# Antibody Fv variants against a Paenibacillaceae protein

The target is the nitrile hydratase alpha/thiocyanate hydrolase gamma domain-containing protein from Paenibacillaceae.

Target sequence: MSKGEQLRQQIIQKAWADPAFKQLLLSDPRKALKEAFQIDVPPHIQLETLEETDSRYYLVIPPNPSTAIRNASDANVRAEW

Starting Fv, numbered sequentially along each chain: VH: QVQLQESGPGLVKPSETLSLTCTVSGFSDDSYYWHWVRQAPGKGLEWLGVIYYDGKTTYNTPFTSRLTISVDTSKNQFSLKLSSVTAADTAVYYCARTESMVIKHWGQGTLVTVSS VL: EIVLTQSPDFQSVTPKEKVTITCRASQSVLLFPHWYQQKPDQSPKLLIKHISQRASGIPSRFSGSGSGTDFTLTINSLEAEDAATYYCQQSFASLRTFGQGTKLEIK

Predicted starting complex, target first:
């Protein structure tokens, strides 16, 4: 499991265990990550959180790697998540 | 600098309600959680519950039917009510505040004795 | 409920010795174990947050380590003022819990 996958799992596990953290994570994810995990999300990155339910799922379509031009810091952020 | 001060009666009769207030000064941020923690004489720390400014609470399981934590943001105060007390509820009661999801600021504590 | 079990319950130590206190959680608490010091007749004081981060003003002889369910507080070169009871605490779940405490005495 990559570092980004491990971190994402920890954030999700914390949200399941702590409803107050989950509420903050959904409304202000930058603040939630800073306060609970001491993570400063770079200011050029927009971060949104979505809650799935029994009847609502999200299919995430990442940028096509064959047409995207990226710097190293953008690629590192995506790999971490 | 955050400071917390507990206040309330030091003696409560069995079956009555223990009532304490925590007054907060030096406060500046509404993303914090407010806790009550107690310590029976010669015993360890026992977490009672938490509240934050939106009024949501979580109580330790043994106390869910007897404990109420509330906040009065206009007075920078939060309170504890513990109903139907017995001698087992004799303890030093601390109010405390989180910073960055960690309990960091503690009041000095107040001893409450439950006795006839 | 997440139970935190400390070891030892009590230890009598001489100054300058290295002291190790352990805390075991009944399930993973991720990055959310913390350590508190309580001297007689005083309020608890935060020592270490988030496994290993010293709180402001805490001497460098205090350190924390561990992961998942097993955490350690270490005091390198114990001083007489370190006589106190030490508690681990978790903030992973909304229902917070403390360990039972470890009392250190100085010989």
């Amino acid at each position: 499991m990559s570092k980004g996958e491990q971190l994402r799992q920890q954030i999700i596990q914390k949200a399941w265990a702590d409803p107050a953290f989950k509420q903050l994570l959904l409304s202000d994810p930058r603040k939630a990550l800073k306060e609970a995990f001491q993570i400063d999300v770079p200011p050029h990155i927009q971060l949104e959180t979505l809650e799935e339910t029994d009847s609502r799922y999200y299919l995430v379509i990442p940028p096509n790697p064959s047409t995207a031009i990226r710097n190293a810091s953008d690629a590192n952020v995506r790999a971490e998540w | 600098q955050v400071q917390l001060q507990e206040s309330g009666p030091g003696l409560v009769k069995p079956s009555e309600t223990l009532s304490l207030t925590c007054t907060v000064s030096g406060f500046s941020d509404d993303s914090y959680y407010w806790h009550w923690v107690r310590q029976a004489p010669g015993k360890g720390l026992e977490w009672l519950g938490v509240i934050y400014y939106d009024g949501k609470t979580t109580y330790n399981t043994p106390f869910t039917s007897r404990l109420t934590i509330s906040v009065d943001t206009s007075k920078n105060q939060f309170s504890l009510k513990l109903s139907s007390v017995t001698a087992a509820d004799t303890a030093v009661y601390y109010c405390a505040r989180t910073e960055s999801m960690v309990i960091k600021h503690w009041g000095q504590g107040t001893l409450v004795t439950v006795s006839s | 409920e997440i139970v935190l079990t400390q070891s030892p319950d009590f230890q009598s130590v001489t100054p300058k010795e290295k002291v190790t206190i352990t805390c075991r959680a009944s399930q993973s608490v991720l990055l959310f174990p913390h350590w508190y010091q309580q001297k007689p007749d005083q309020s608890p004081k935060l020592l270490i947050k988030h496994i290993s981060q010293r709180a402001s003003g805490i001497p460098s002889r205090f350190s924390g380590s561990g992961s998942g369910t097993d955490f350690t507080l270490t005091i390198n070169s114990l001083e007489a003022e370190d006589a106190a009871t030490y508690y681990c605490q978790q903030s992973f779940a909304s229902l917070r819990t403390f360990g039972q405490g470890t009392k250190l005495e100085i010989k």

Every structure and every effect on binding described here is computed rather than measured.

## Round 1: H:Y33I and L:F32D

The first variant combines H:Y33I and L:F32D (H: and L: mark the heavy and light chains; target residues have no prefix). In the starting design, our first reference, H:Y33 rests on A20, and L:F32 lies against the helical residues K14, A36 and F37.

The pair ranks far lower, and the Fv cannot be placed reliably. Putting a carboxylate against a largely nonpolar patch is probably costly, though this round cannot separate the swaps.

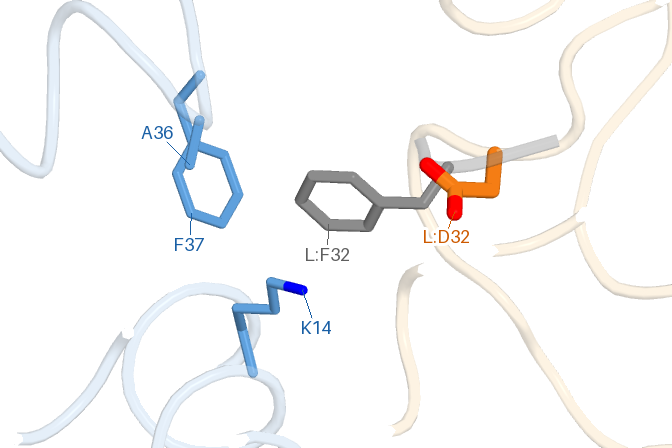
L:F32D laid onto the reference pose near K14, A36 and F37, with the old side chain gray, the new one orange and target residues blue. Only one of the repeated predictions is pictured each time, with dashes for its possible hydrogen bonds; some don't hold up in repeat predictions, and the text doesn't count them.

## Round 2: L:F92A

L:F92A removes a CDR-L3 ring from a residue that contacts Q13, K14 and A17 and hydrogen-bonds to K14 through its backbone.

Binding is predicted to weaken greatly, with no dependable binding mode left. Alanine can still offer the backbone bond, so lost side-chain packing is the likelier cause.

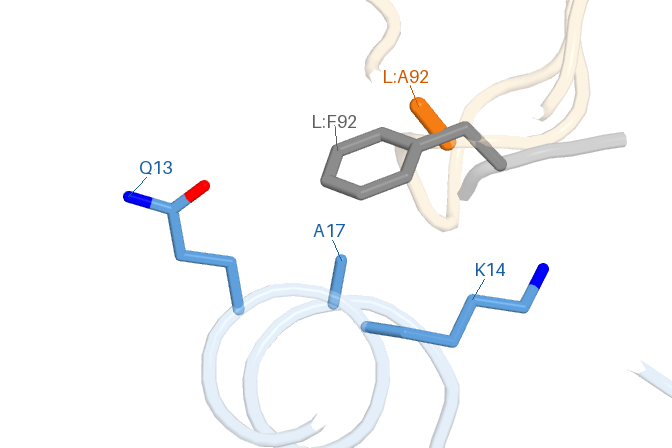
L:F92A beside Q13, K14 and A17.

## Round 3: H:Y33H

H:Y33H puts a smaller ring in place of the CDR-H1 tyrosine that leans on A20.

The ranking hardly moves, and the reference stays. The histidine has no consistent partner, while H:K56 gains a hydrogen bond to Q23. Either the A20 contact is worth little or the new bond offsets its loss.

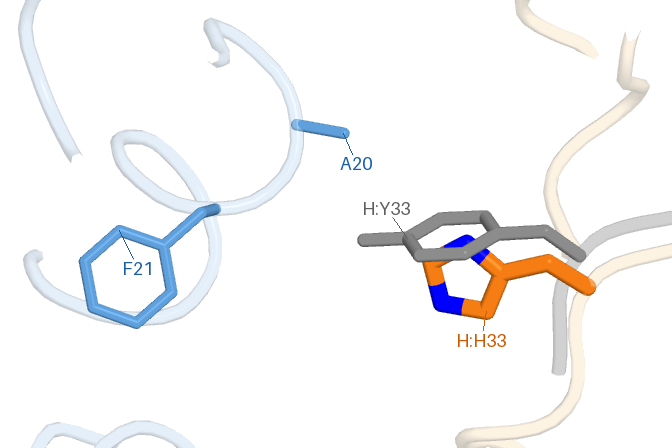
H:Y33H near A20 and F21.

## Round 4: H:M101Y and L:F92S

H:M101Y enlarges the CDR-H3 residue touching F21, E35 and A36, while L:F92S removes the ring lying along Q13, K14 and A17.

Predicted binding is about the same, and neither swap is kept. L:S92 retains only the backbone bond to K14. H:Y101 adds K14 to the methionine's contacts, L:L30 shifts from Q10 to Q13 and K14, and L:L31 picks up Q10. Given round 2, this new packing may compensate for the missing ring, although serine may simply be better tolerated than alanine.

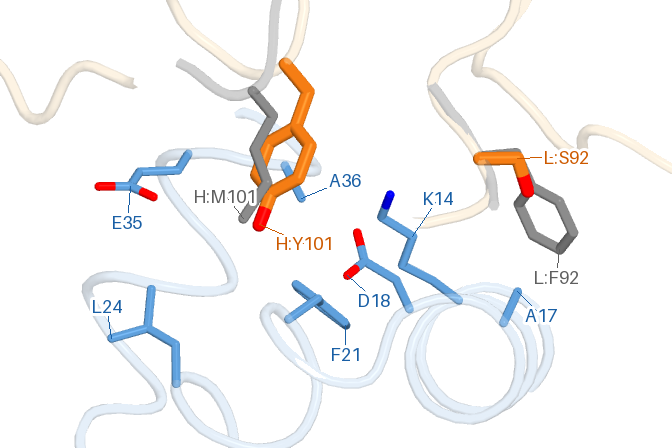
H:M101Y and L:F92S among K14, A17, D18, F21, L24, E35 and A36.

## Round 5: L:F32N and L:A93T

L:F32N replaces the CDR-L1 ring against K14, A36 and F37 with an amide, and L:A93T enlarges a CDR-L3 residue that only grazes A17.

The calculation strongly disfavors the pair and leaves the docking uncertain. Losing the ring is the natural suspect, but the threonine may contribute.

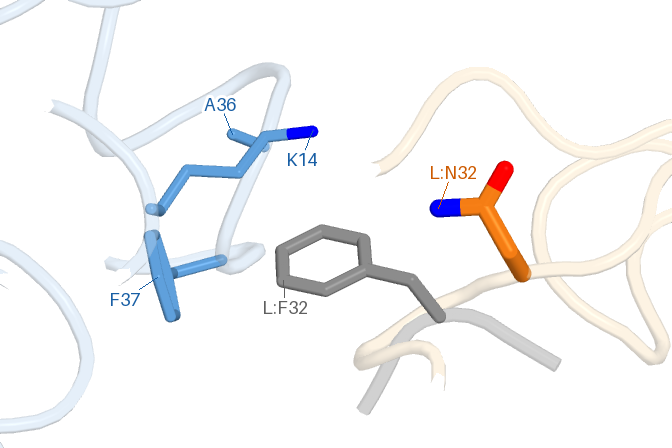
L:F32N facing K14, A36 and F37.

## Round 6: L:L30V and L:F32I

L:L30V shortens the leucine touching Q10, and L:F32I makes the side chain against K14, A36 and F37 aliphatic.

This variant is predicted to bind far more weakly, and its orientation is unresolved. Both positions remain hydrophobic, so shape probably matters: β-branched side chains may fit poorly at either or both.

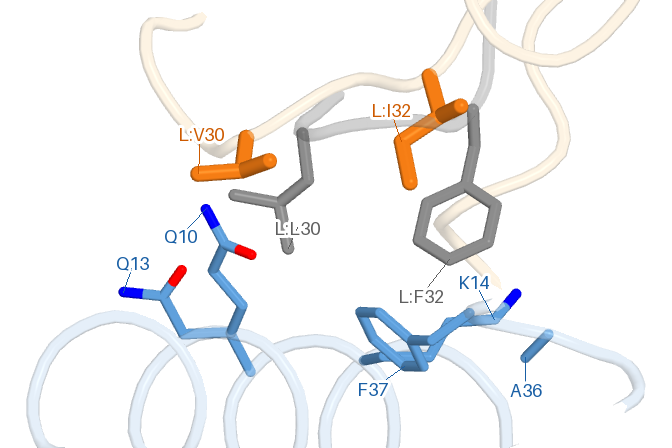
L:L30V and L:F32I laid onto the reference pose, with Q10, Q13, K14, A36 and F37.

## Round 7: L:S91P

L:S91P changes a CDR-L3 residue whose backbone hydrogen-bonds to K14.

The swap is predicted to destabilize the complex severely, and no trustworthy arrangement emerges. Proline restricts the main chain and may distort the stretch through which L:S91, L:F92 and L:S94 make their backbone bonds to the target.

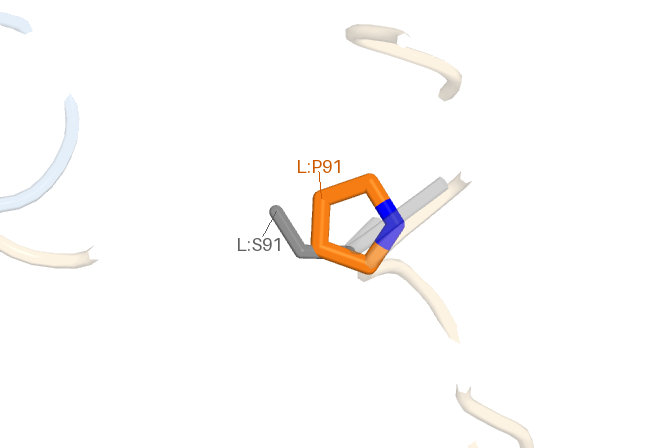
L:S91P, with no target residue close enough to draw.

## Round 8: L:L30R

L:L30R puts a long, charged side chain where the CDR-L1 leucine meets Q10.

It ranks lower. The arginine hydrogen-bonds to Q10 and lies against Q10 and Q13, but L:R96 now sits near the like-charged K14. The added contacts may not repay the cost of desolvating and ordering an arginine.

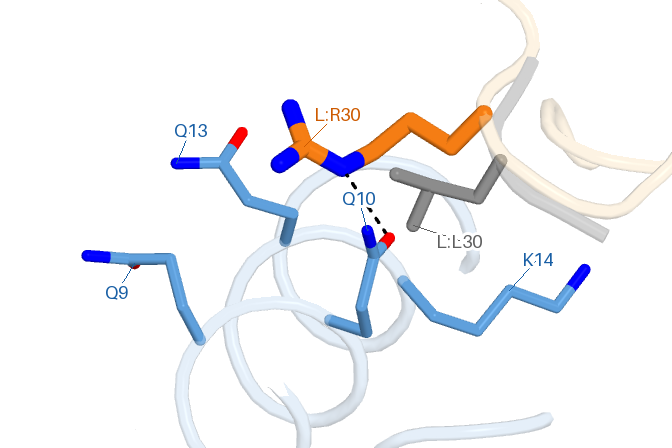
L:L30R alongside Q9, Q10, Q13 and K14.

## Round 9: H:Y52H

In CDR-H2, H:Y52H replaces the other tyrosine resting on A20.

The calculation has no real preference, so the reference stands. The histidine makes no lasting contact with the target, which suggests that this tyrosine's contact with A20 contributes little.

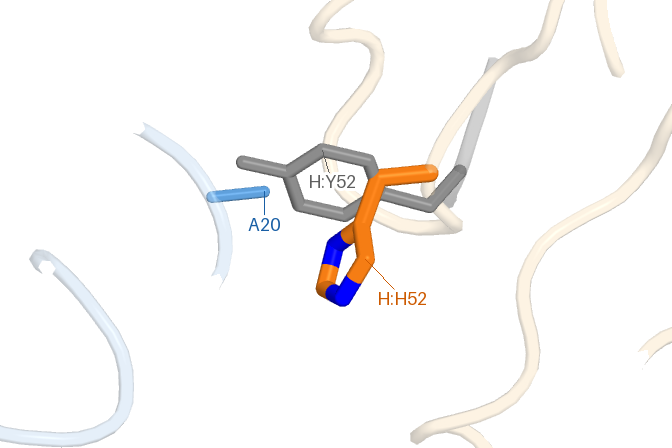
H:Y52H next to A20.

## Round 10: H:S100H

H:S100H introduces a ring at a CDR-H3 position that only brushes E35.

The variant ranks about level with the reference and is not carried forward. Histidine's contact with E35 is just as marginal, so the extra bulk seems to be accommodated without being used.

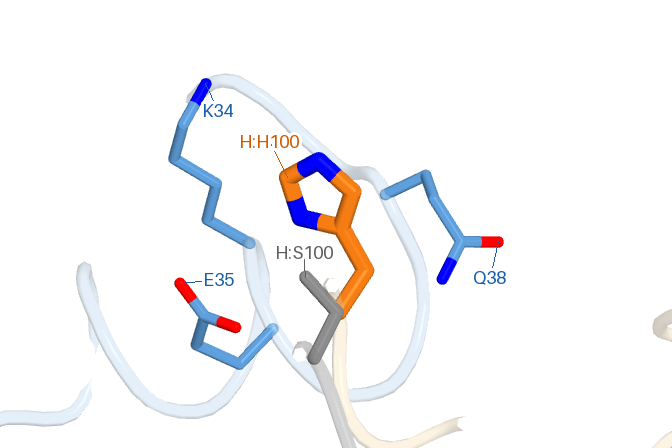
H:S100H near K34, E35 and Q38.

## Round 11: L:F32Y

L:F32Y adds a hydroxyl to the ring seated against K14, A36 and F37.

Predicted binding is far weaker, and the complex loses its well-defined geometry. With no accompanying swap, the loss belongs to this position. The site probably lacks either room or a hydrogen-bond partner for the hydroxyl.

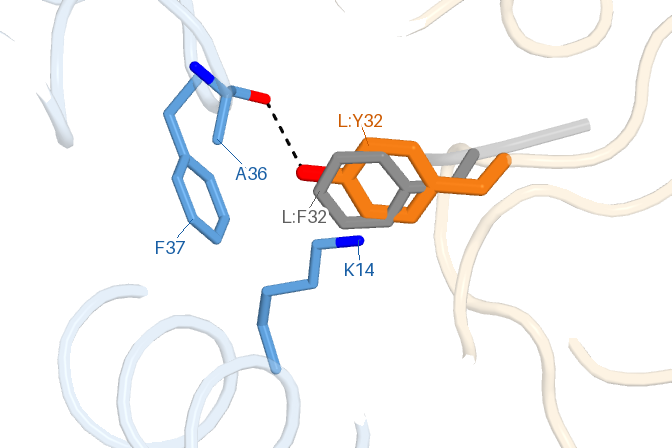
L:F32Y with K14, A36 and F37.

## Round 12: H:E99K

H:E99K reverses the charge of a CDR-H3 residue that has no persistent contact with the target.

The swap is predicted to strengthen binding, and this variant becomes the reference. The lysine only skims E35, but H:Y33 gains a hydrogen bond to that glutamate, while H:M101 loses contact with F21. The likely benefit is electrostatic: a positive charge replaces a negative one near E35, which can help without close contact.

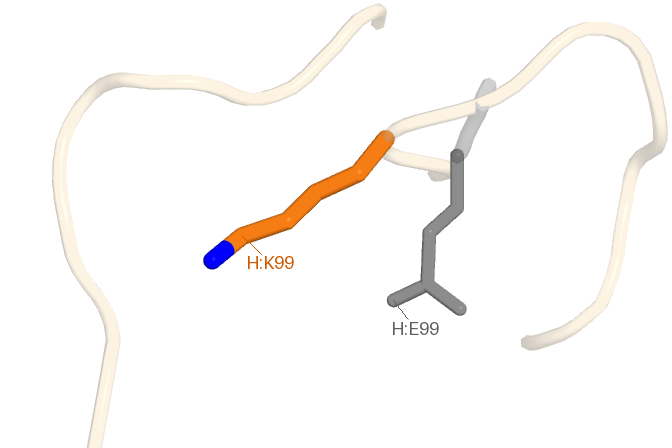
H:E99K, with no target residue near enough to be shown.

## Round 13: H:S100I

With H:K99 in place, H:S100I turns the serine at the fringe of E35 into a branched hydrophobe.

The calculation disfavors it. Isoleucine presses against E35, the bond from H:Y33 to E35 disappears, and L:R96 approaches K14. Since histidine is tolerated in the earlier background, the trouble is probably less size itself than nonpolar bulk crowding a carboxylate.

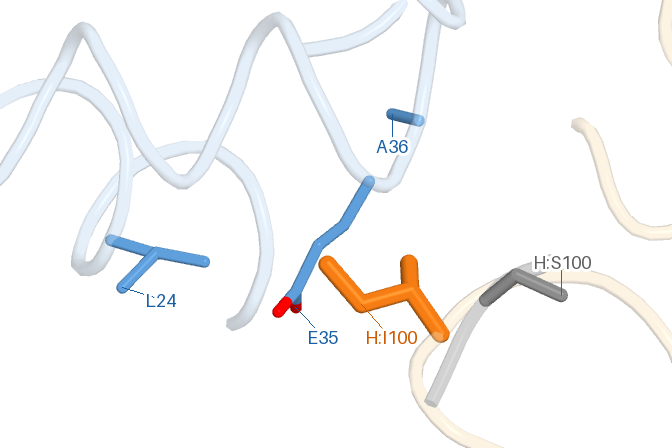
H:S100I beside L24, E35 and A36.

## Round 14: L:L30F

L:L30F exchanges the leucine on Q10 for an aromatic ring.

The variant is predicted to bind more weakly. Phenylalanine reaches Q13 as well as Q10, so the contacts do not explain the loss. Together with the arginine result, it suggests that larger side chains fit less well here.

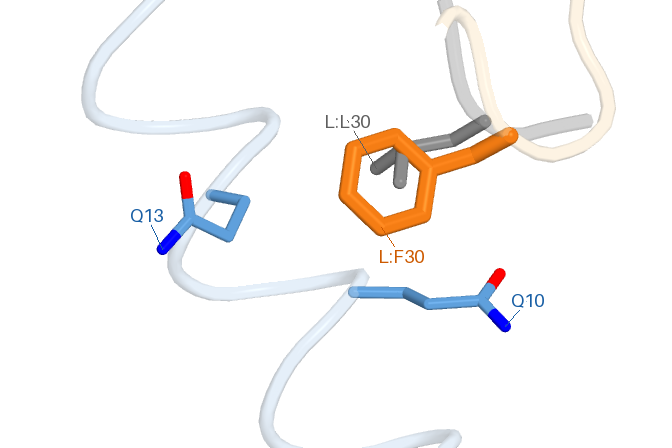
L:L30F next to Q10 and Q13.

## Round 15: L:F32H

L:F32H offers K14, A36 and F37 an imidazole in place of their phenyl partner.

It ranks far below the reference, with no convincing placement on the target. As with tyrosine, aromaticity is not enough; the patch appears to need a nonpolar ring of phenylalanine's size.

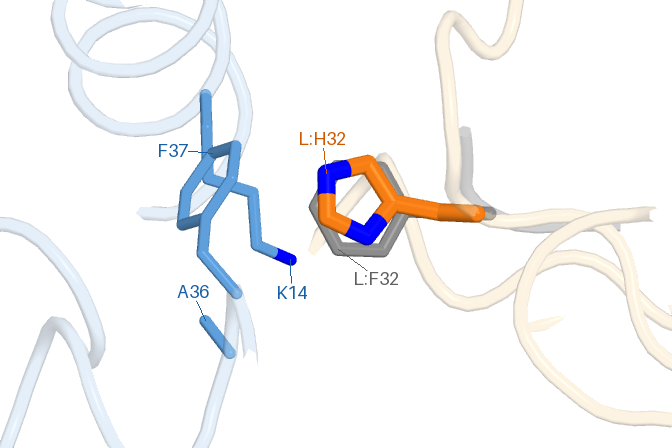
L:F32H opposite K14, A36 and F37.

## Round 16: L:F32D and L:F92E

L:F32D and L:F92E turn both rings flanking K14 into acids. L:F32 also touches A36 and F37, and L:F92 touches Q13 and A17.

A large destabilization is predicted, and the pose is too uncertain to read contacts from. Any attraction to K14 apparently cannot replace the packing around it, though the blame cannot be apportioned.

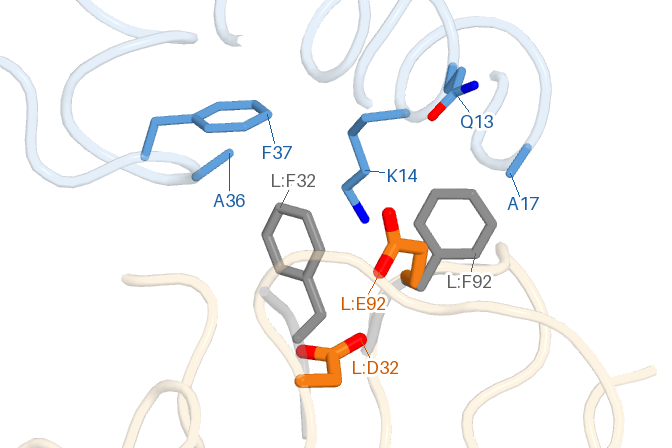
L:F32D and L:F92E laid onto the reference pose, with Q13, K14, A17, A36 and F37.

## Round 17: H:M101E

H:M101E places an acid in CDR-H3, where the methionine now lies against K14 and A36.

This variant ranks higher and becomes the reference. The glutamate keeps the A36 contact and forms a salt bridge with K14. That bridge presumably outweighs the like charges now close together, H:E101 with D18 and L:R96 with K14. Unlike round 16, this swap supplies a countercharge while leaving both phenylalanines intact.

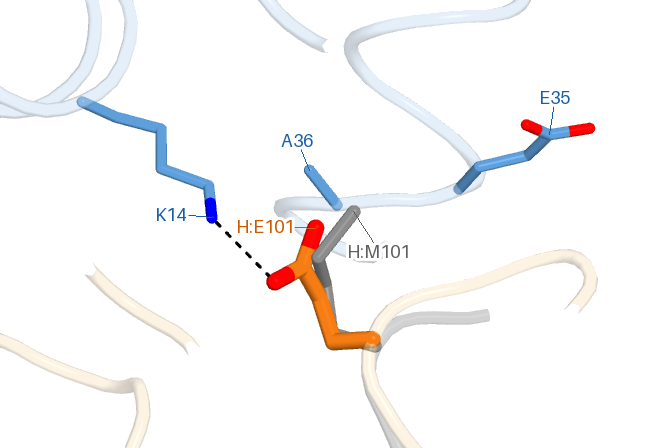
H:M101E among K14, E35 and A36.

## Round 18: H:T58F and L:L95P

H:T58F in CDR-H2 and L:L95P in CDR-L3 both alter residues without a regular target partner.

The pair is predicted to bind more tightly and is kept. H:F58 settles onto P19 and A20, while L:P95 still has no consistent contact. H:Y33 gains packing against E35 and L:A93 against A17. L:S94 loses its D18 contact, and L:R96 loses both its salt bridge to D18 and its proximity to K14. The ring may bury additional surface and the proline may reshape its loop, but neither is tested alone.

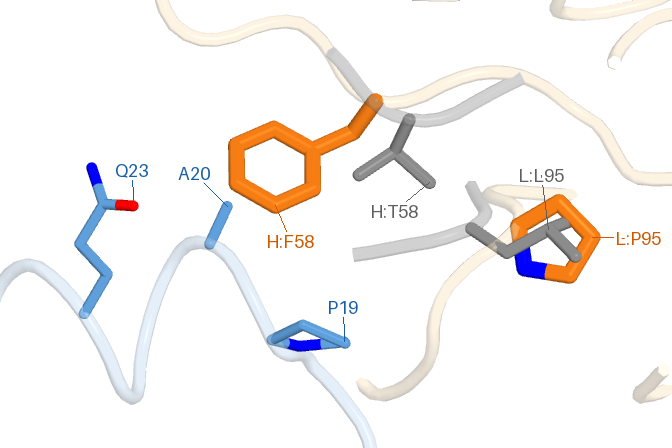
H:T58F and L:L95P near P19, A20 and Q23, with the previous binder laid onto the new pose.

## The highest-ranked design

The best design carries H:T58F, H:E99K, H:M101E and L:L95P. It ranks far higher than the start, and its interface is predicted with confidence.

Final Fv: VH: QVQLQESGPGLVKPSETLSLTCTVSGFSDDSYYWHWVRQAPGKGLEWLGVIYYDGKTFYNTPFTSRLTISVDTSKNQFSLKLSSVTAADTAVYYCARTKSEVIKHWGQGTLVTVSS VL: EIVLTQSPDFQSVTPKEKVTITCRASQSVLLFPHWYQQKPDQSPKLLIKHISQRASGIPSRFSGSGSGTDFTLTINSLEAEDAATYYCQQSFASPRTFGQGTKLEIK

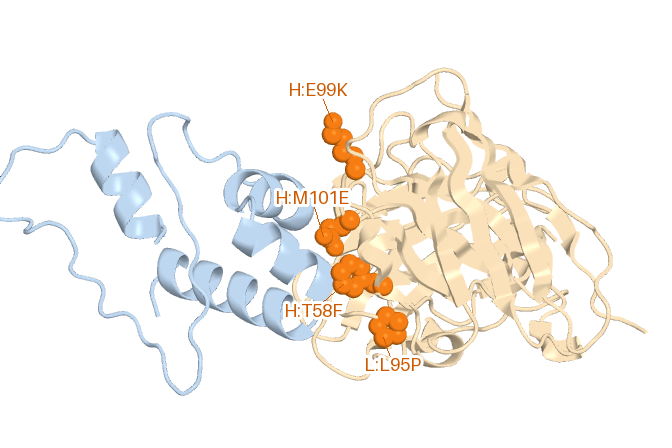
The whole final complex, with the target pale blue, the binder pale orange and side chains that differ from the start as orange spheres.

## What this target wants from a binder

The predictions favor an interface built around K14. Phenylalanine at L:32 covers K14, A36 and F37, and every variant lacking it ranks far lower. Phenylalanine at L:92 covers Q13, K14 and A17; its loss is tolerated only as serine alongside H:Y101. The CDR-L3 backbone bonds to K14 and A17, and glutamate at H:101 pairs with the lysine's charge.

Around that core, the calculation favors lysine over glutamate at H:99, with H:Y33 free to hydrogen-bond to E35, and leucine at L:30. It also favors phenylalanine at H:58, over P19 and A20, together with proline at L:95. Histidine at H:33, H:52 or H:100 makes little difference in the starting background.

The predictions argue against polar rings at L:32, acids in place of the two phenylalanines, alanine at L:92, proline at L:91, larger residues at L:30 and isoleucine at H:100. Extra contacts alone are a poor guide, since L:L30R, L:L30F and H:S100I each add some and still rank lower.